# Antibody substitutions against a Streptomyces DUF5133 protein

The binder covers a largely helical surface of a DUF5133 domain-containing protein from Streptomyces, where nonpolar and charged side chains lie beside a glycine-rich loop. Structures and binding outcomes here all come from computation, and none is measured.

Target sequence: MIVPDPKVARTLLTRYATLRIAQSEGERPETARELQDVTYTLCVLMGTSDVGEAVAAADALLAPAGAVTTAGPGLFLAV

Starting antibody Fv: VH: QVQLVQSGAEVKKPGASVKVSCKASGYTFTEFNIHWVRQAPGQGLEWMGYIRTSSGDTNYHQNFKDRVTMTRDTSISTAYMELSRLRSDDTAVYYCARSIGFDPVLMGMDPWGQGTTVTVSS VL: DIVMSQSPSSLSASVGDRVTITCKSSQSLYDSEFEDNYLAWYQQKPGKSPKLLIYWADKRYSGVPDRFSGSGSGTDFTLTISSLQPEDFATYYCQQYYSGYTFGQGTKLEIK

Predicted complex (target, then binder):
Amino acid sequence: MIVPDPKVARTLLTRYATLRIAQSEGERPETARELQDVTYTLCVLMGTSDVGEAVAAADALLAPAGAVTTAGPGLFLAV
Amino acid sequence: QVQLVQSGAEVKKPGASVKVSCKASGYTFTEFNIHWVRQAPGQGLEWMGYIRTSSGDTNYHQNFKDRVTMTRDTSISTAYMELSRLRSDDTAVYYCARSIGFDPVLMGMDPWGQGTTVTVSS
Amino acid sequence: DIVMSQSPSSLSASVGDRVTITCKSSQSLYDSEFEDNYLAWYQQKPGKSPKLLIYWADKRYSGVPDRFSGSGSGTDFTLTISSLQPEDFATYYCQQYYSGYTFGQGTKLEIK
Repeated sequence: MIVPDPKVARTLLTRYATLRIAQSEGERPETARELQDVTYTLCVLMGTSDVGEAVAAADALLAPAGAVTTAGPGLFLAV
Repeated sequence: QVQLVQSGAEVKKPGASVKVSCKASGYTFTEFNIHWVRQAPGQGLEWMGYIRTSSGDTNYHQNFKDRVTMTRDTSISTAYMELSRLRSDDTAVYYCARSIGFDPVLMGMDPWGQGTTVTVSS
Repeated sequence: DIVMSQSPSSLSASVGDRVTITCKSSQSLYDSEFEDNYLAWYQQKPGKSPKLLIYWADKRYSGVPDRFSGSGSGTDFTLTISSLQPEDFATYYCQQYYSGYTFGQGTKLEIK
């Protein structure tokens, strides 16, 4: 079982979110290309072919232990 | 255009429950969490909790944990907040809001729904 | 919960004025690993929902006019409006998301 590096996951999720916001304001070629690249890298990192699953898994990996009791990371690499 | 559209105003008696809906459009619903925040008349903003739309997992503020239930239906991109055993001091505008980014890298909340006024009176 | 204190609670200003609003947290919002402060600023007009202005203490959100700026680190944060416009009269809230999610009490900015 491979656990993704949280710092790498954070960087990719931040870039993904930024690009999705930019896309909602109007799609441009450079934004679309960067989004494809980040999407691919997120999917590879999280071990899935679906970006929705990759984002959800990375979000859960980064979730704080804060206001909700958690037993641990709770994520496994999807097959 | 990204937007969150909430259900209409509610008038309730003490002891009742209210369920507010929040329909998302213009983005992939399961990518971002939905927070619920309320605002009593003339008061500030009070965070109630969030739901992770991908999994349905919830995170409630301690003050609401025993009375609030947050759910979602991914097939219609809709989040719900149900508050039970209503009291007069639950009179407020209830907002849903999309998280931008992820914990701990949250970039704030945008957009917010238009708000749902819930009035609790005897 | 991390307590967020805003000051002033209200102020009056004229179009064209420079305005500063402060926000103080009961504990540091600085994450040394990512070198960010987990603080946002929102604007709310009467009868309307809040709108995000600033995130991570000093990053202007997309579509926000550049007259809005955020600064500060740790426990002390400032929102600055460099030249007030008629549409800027509103209530402003800070919010921490370092541990939980807490809003300040708000600062009401009124026309003089």

H: and L: mark the binder's heavy and light chains, each numbered sequentially, and target residues have no prefix. Each variant is made from and compared with the template, the best design so far.

## 1. L:Tyr38→Trp

L:Tyr38 lies in CDR-L1, and its contacts are unknown because the starting design cannot be placed reliably on the target. With tryptophan, the variant is predicted to bind more weakly and is dropped. Its placement is also uncertain, so no structural explanation is available.

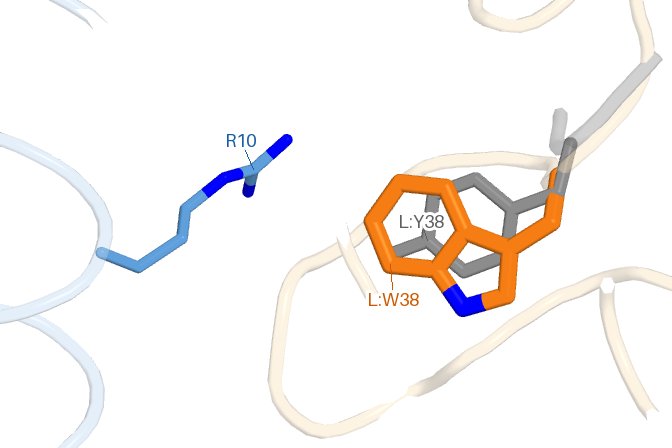
L:Tyr38→Trp near target Arg10, with the old side chain gray, the new one orange and the target blue. In every panel, a dashed line is a polar contact in that particular model; a bond that most other predictions lack is treated as absent in the text.

## 2. H:Thr58→Ser

This substitution removes a methyl group from a CDR-H2 residue whose partners are likewise unknown. Predicted affinity is essentially unchanged. The serine makes no consistent contact with the target, and the starting design remains the template.

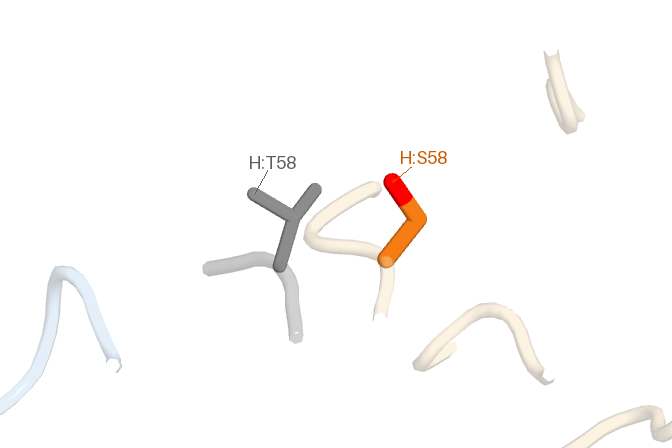
H:Thr58→Ser, with no target residue near enough to draw.

## 3. H:Asp103→Ile + H:Pro104→Ala + L:Phe34→Trp

Two CDR-H3 residues and one in CDR-L1 change together, none with established contacts. The combination is favored by the calculation and becomes the template.

The binder now has a defined placement. H:Ile103 and H:Ala104 form backbone hydrogen bonds to Asp59, H:Ala104 rests against Leu62, and L:Trp34 lies along Lys7 and Arg10. Replacing proline frees a backbone NH, which may help engage Asp59, but this variant cannot separate the three effects.

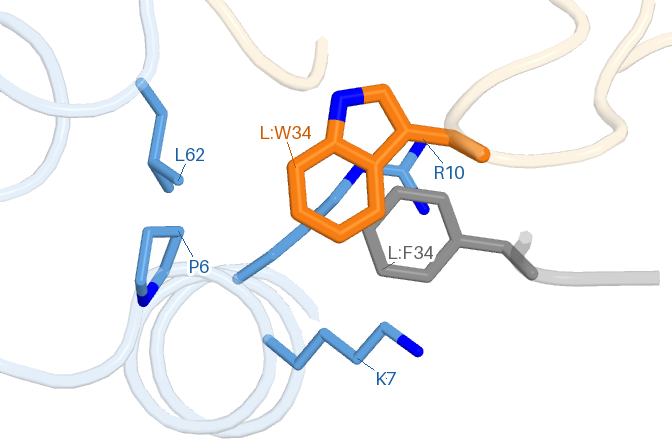
L:Phe34→Trp with target Pro6, Lys7, Arg10 and Leu62.

## 4. H:Ile103→Asp

H:Ile103, which bonds to Asp59 through its backbone, returns to aspartate. The result is a predicted gain, and the reversion is carried forward.

H:Asp103 keeps that bond and touches Phe76. The binder shifts, separating H:Phe102 from Asp59 and H:Met107 from Ala17. A negative charge so near Asp59 would ordinarily be a liability, so the contacts do not readily explain the gain.

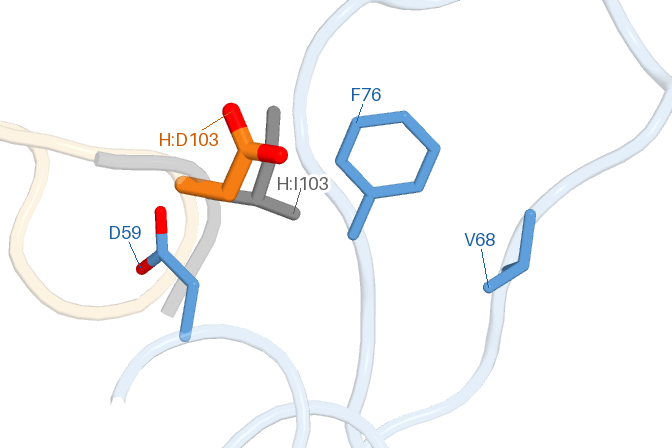
H:Ile103→Asp with target Asp59, Val68 and Phe76.

## 5. L:Glu33→Ile

L:Glu33 in CDR-L1 has no lasting contact with the target. A nonpolar replacement leaves predicted binding about the same and is not kept. Although the binder moves, isoleucine finds no partner either, suggesting that this side chain contributes little.

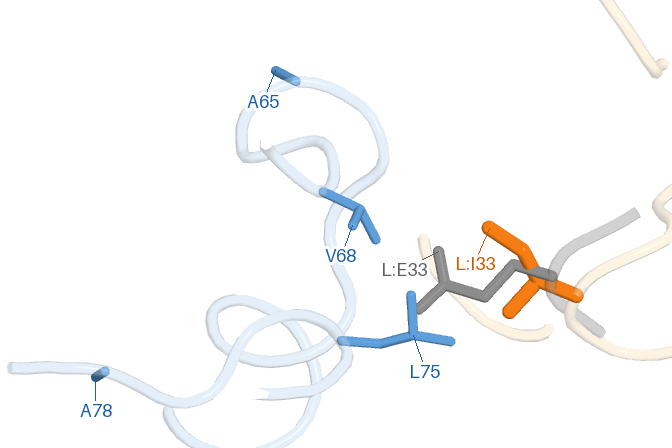
L:Glu33→Ile with target Ala65, Val68, Leu75 and Ala78.

## 6. H:Tyr50→Phe

The substitution removes the hydroxyl from H:Tyr50, a CDR-H2 residue without a regular target partner. It is computed to be roughly neutral, and the template stands. The ring meets Gly72 and Pro73 in an altered pose, while H:Val105 leaves Arg10, changes that may offset each other.

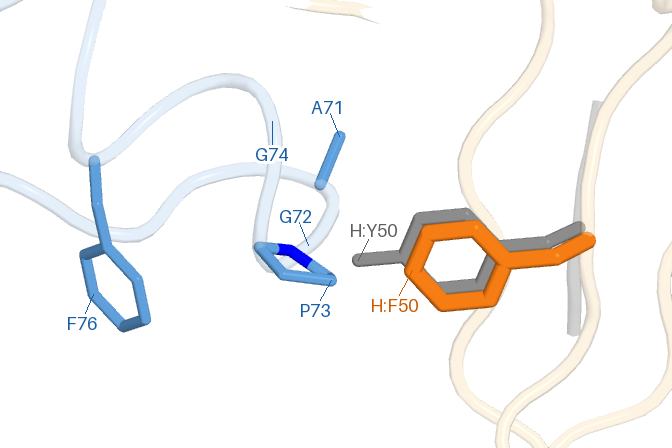
H:Tyr50→Phe beside target Ala71, Gly72, Pro73 and Gly74.

## 7. H:Glu31→Trp

In CDR-H1, H:Glu31 forms a salt bridge with Arg20 and a hydrogen bond to Tyr16. Predicted affinity is lower with tryptophan, so glutamate stays.

The indole lies against Arg20 but replaces neither polar interaction, and as the binder repositions, H:Thr28 loses its own hydrogen bond to Arg20. This patch appears to suit a complementary charge better than a large ring.

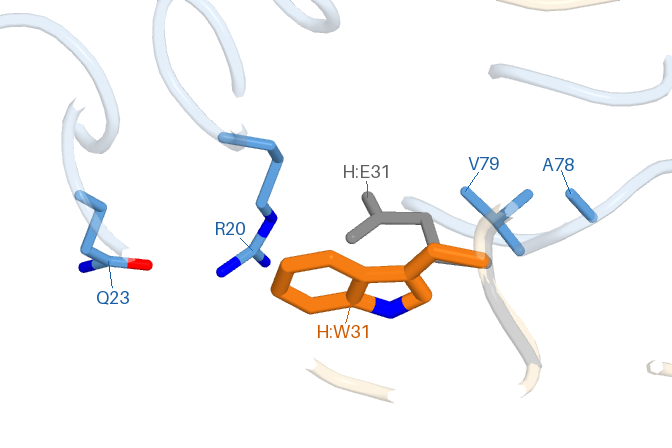
H:Glu31→Trp near target Arg20 and Gln23, with the old binder superimposed on the new pose.

## 8. H:Asn59→Thr

H:Asn59 in CDR-H2 does not consistently reach the target in this template. The calculation has no clear preference between it and threonine, and asparagine is retained. Threonine is equally unengaged, which probably explains why exchanging these small polar residues matters little.

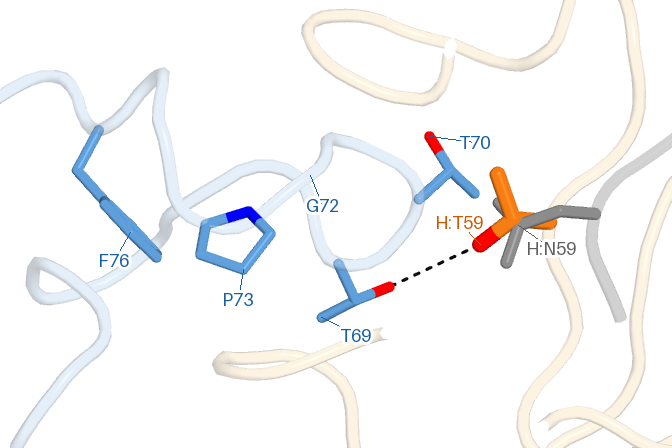
H:Asn59→Thr with target Thr69, Thr70, Gly72 and Pro73.

## 9. H:Phe102→Trp

H:Phe102 in CDR-H3 sits against a hydrophobic patch formed by Leu13, Tyr16, Ala17 and Val55. Enlarging the ring is computed to be unfavorable, and the template is unchanged.

Tryptophan touches the same residues, but the binder adjusts and H:Val105 trades Arg10 for Thr14. The extra bulk may fit only at the expense of the surrounding loop's position.

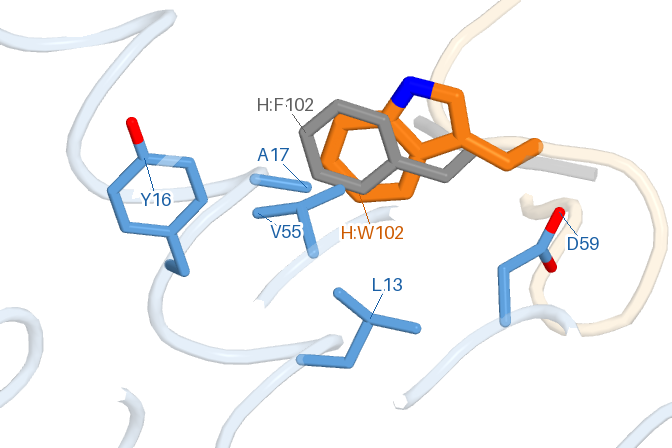
H:Phe102→Trp among target Leu13, Tyr16, Ala17 and Val55.

## 10. H:Val105→Leu + H:Met107→Asp + L:Ser62→Lys

In CDR-H3, H:Val105 contacts Arg10 and Leu13, while H:Met107 grazes Thr14, Ala17 and Thr18. L:Ser62 in CDR-L2 hydrogen-bonds to Glu25. Together the substitutions bring a large predicted loss, and all are discarded.

The complex can no longer be modelled reliably. Crowding by leucine, a charge beside an uncharged surface and loss of the serine's bond are all possible causes, but none is tested alone.

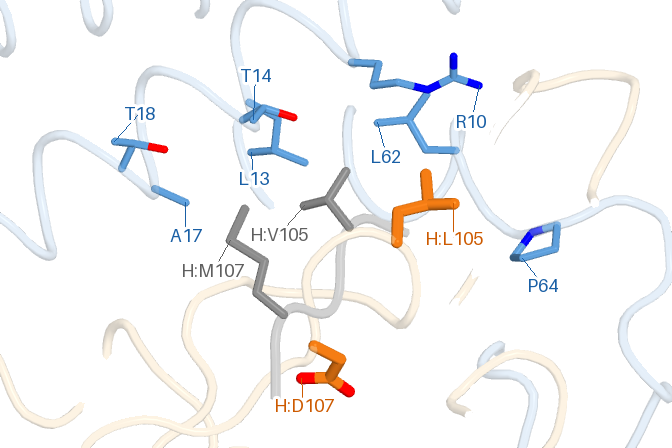
H:Val105→Leu + H:Met107→Asp with target Arg10, Leu13, Thr14, Ala17 and Thr18.

## 11. H:Phe102→Ile

The ring against Leu13, Tyr16, Ala17 and Val55 gives way to a branched aliphatic side chain. This variant is predicted to bind far more weakly and is set aside. It has no dependable placement to inspect, but the result suggests that the patch needs the ring's shape or reach as well as its hydrophobicity.

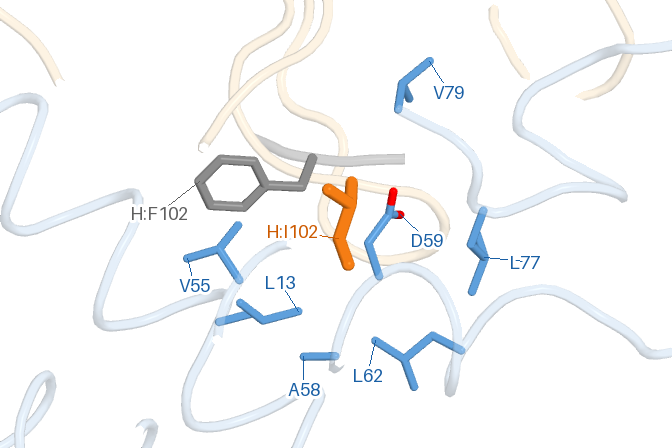
H:Phe102→Ile with target Leu13, Val55, Asp59 and Leu62.

## 12. H:Ile100→Val

H:Ile100, near the start of CDR-H3, leans on Ile21. Shortened to valine, it gives a variant that is predicted to bind more tightly and becomes the template.

Valine preserves the Ile21 contact, while the binder resettles and H:Val105 parts from Arg10. The smaller residue may let the loop sit more comfortably, although no new contact accounts for the gain.

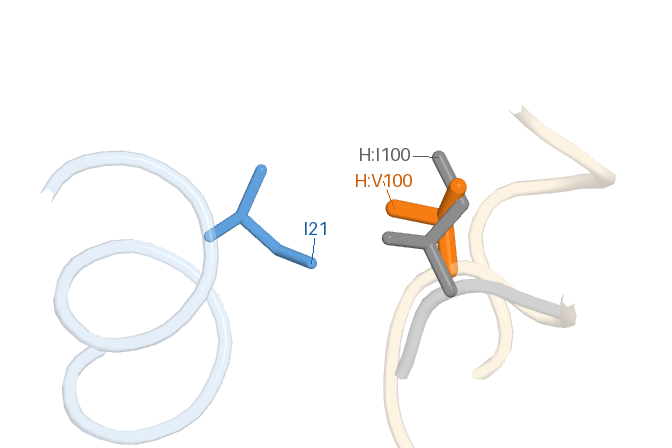
H:Ile100→Val beside target Ile21.

## 13. L:Trp56→Gln

L:Trp56 in CDR-L2 rests on Thr14. Glutamine is strongly disfavored by the calculation, so tryptophan remains.

The new side chain has no stable hold on the target. In the rearranged complex L:Trp34 loses Pro6, although H:Val105 reaches Arg10 and H:Met107 reaches Ala17. The broad, rigid indole probably braces the light chain against the helix in a way that flexible glutamine cannot.

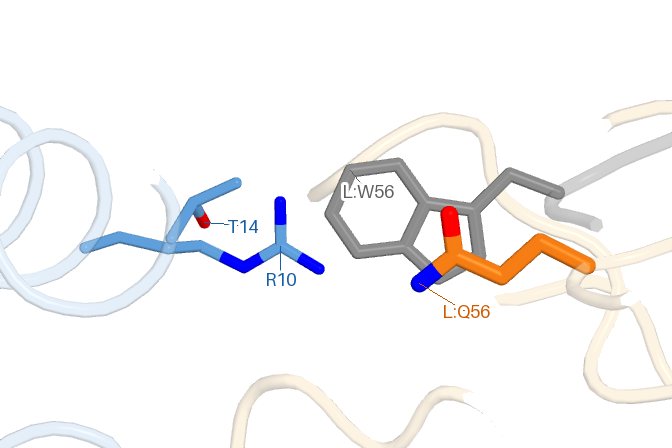
L:Trp56→Gln with target Arg10 and Thr14.

## 14. H:Phe102→Asn

A small polar amide replaces the ring that covers Leu13, Tyr16, Ala17 and Val55. The outcome is a predicted loss, and phenylalanine is kept.

Asparagine only brushes Val55 and Asp59. The binder moves, bringing L:Tyr38 onto Pro73 and Gly74 and L:Tyr98 onto Gly74, while H:Ala104 loses its packing against Asp59. Taken with tryptophan and isoleucine, this suggests that a phenyl ring matches the patch in both size and chemistry.

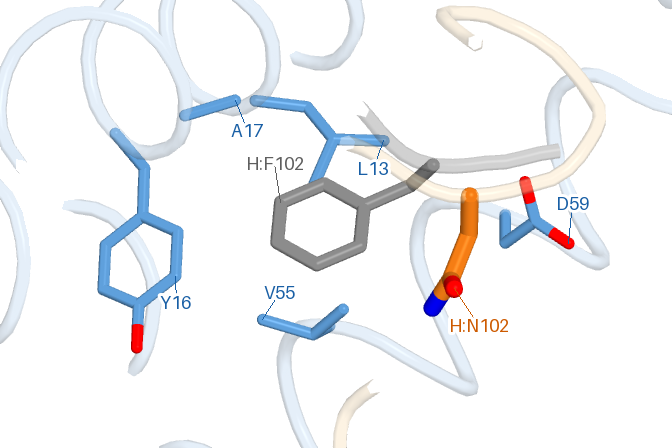
H:Phe102→Asn with target Leu13, Tyr16, Ala17, Val55 and Asp59.

## 15. H:Asp103→Thr

H:Asp103 makes a backbone hydrogen bond to Asp59, with the two negative charges close together. With uncharged threonine, predicted affinity is lower, and aspartate stays.

The backbone bond survives and H:Val105 regains Arg10, so the contacts leave the loss unexplained. Threonine and isoleucine both branch close to the backbone, and one possibility is that aspartate better suits the loop's conformation.

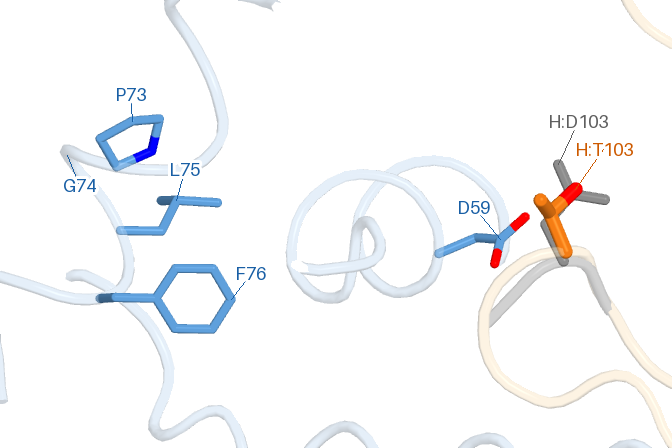
H:Asp103→Thr with target Asp59, Pro73, Gly74, Leu75 and Phe76.

## 16. H:Phe32→Tyr + H:Ala104→His + L:Trp34→Val

H:Phe32 in CDR-H1 touches Ile21. H:Ala104 fits against Asp59 and Leu62, with a backbone bond to Asp59, and L:Trp34 spans Pro6, Lys7, Arg10 and Leu62. The combination is computed to be highly unfavorable and is not adopted.

H:Tyr32 disengages and L:Val34 retains only Arg10. H:His104 keeps the backbone bond, adds one to the backbone of Asp59 and touches Leu62 and Ala63. The altered pose gains contacts, including a salt bridge from L:Glu35 to Lys7, but breaks the hydrogen bonds from H:Thr28 to Arg20 and H:Glu31 to Tyr16. Lost aromatic packing and a loosened CDR-H1 may outweigh the additions, though no single substitution can be blamed.

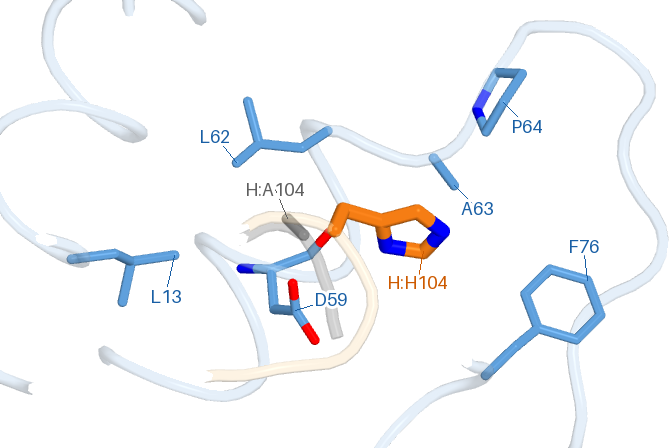
H:Ala104→His with target Asp59, Leu62, Ala63 and Pro64.

## 17. L:Trp34→Phe

L:Trp34, lying across Pro6, Lys7, Arg10 and Leu62, returns to the starting phenylalanine. Predicted affinity is higher, and this variant becomes the template.

Phenylalanine keeps the same partners in an adjusted pose. The smaller ring may fit more easily against the nonpolar parts of these side chains, but the contacts alone do not distinguish the two.

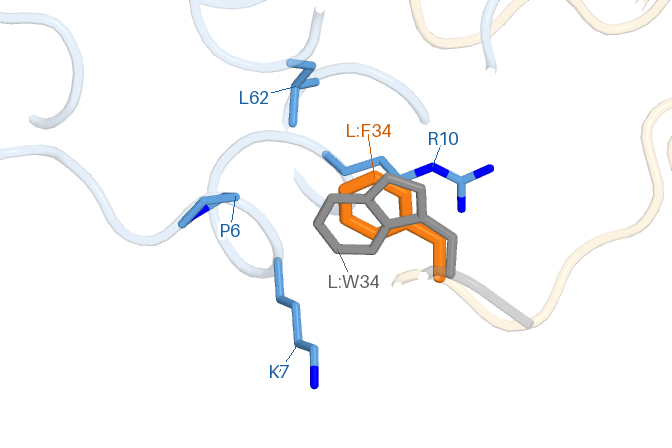
L:Trp34→Phe with target Pro6, Lys7, Arg10 and Leu62.

## The resulting design

Variant 17 is the best design overall: VH: QVQLVQSGAEVKKPGASVKVSCKASGYTFTEFNIHWVRQAPGQGLEWMGYIRTSSGDTNYHQNFKDRVTMTRDTSISTAYMELSRLRSDDTAVYYCARSVGFDAVLMGMDPWGQGTTVTVSS VL: DIVMSQSPSSLSASVGDRVTITCKSSQSLYDSEFEDNYLAWYQQKPGKSPKLLIYWADKRYSGVPDRFSGSGSGTDFTLTISSLQPEDFATYYCQQYYSGYTFGQGTKLEIK

It is predicted to bind far more tightly than the starting design, and its interface is modelled with moderate confidence. After the two reversions, it differs from the start only by H:Ile100→Val + H:Pro104→Ala. The alanine is the sole survivor of variant 3 and a plausible contributor, although it is never tested alone.

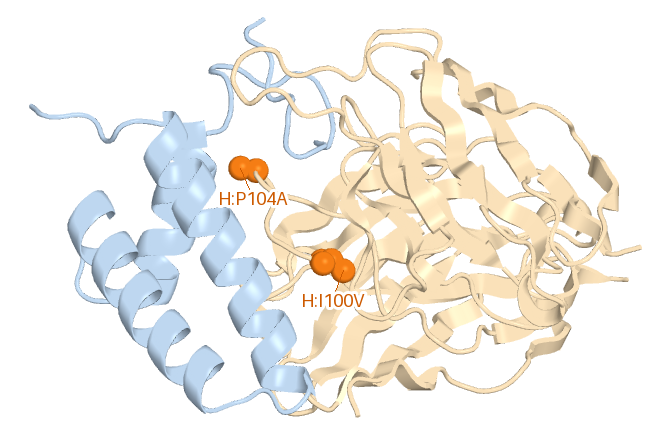
The final complex, with the target pale blue, the binder pale orange and side chains that differ from the start as orange spheres.

## What this target wants from a binder

The predictions favor a CDR-H3 that lays well-fitted nonpolar side chains on the helices. H:Phe102 covers Leu13, Tyr16, Ala17 and Val55, and is preferred to tryptophan, isoleucine and asparagine. H:Ala104 offers Asp59 a backbone hydrogen bond while touching Leu62, and H:Val105 meets Leu13 and Thr14. H:Val100 is favored over isoleucine, and H:Asp103 over isoleucine or threonine despite the nearby Asp59.

Aromatic residues flank this center, with L:Phe34 on Pro6, Lys7, Arg10 and Leu62, L:Trp56 on Arg10 and Thr14, and H:Phe32 on Ile21. The target's arginines take acidic and hydrogen-bonding partners: H:Glu31 and H:Thr28 for Arg20, and L:Asp36 and L:Tyr38 for Arg10. The target loop meets L:Tyr38, L:Tyr98, L:Tyr101, H:Asn59 and H:Leu106, though the importance of most of these is untested.

The calculations argue against enlarging the rings at H:102, L:34 or L:38, replacing H:Phe102 or L:Trp56 with a polar amide, and trading the H:Glu31 salt bridge for bulk. The substitutions tried in CDR-H2 and at L:33 make little predicted difference. Overall, the predictions favor close fit on the nonpolar patches, acidic partners for the arginines and a backbone free to bond with Asp59.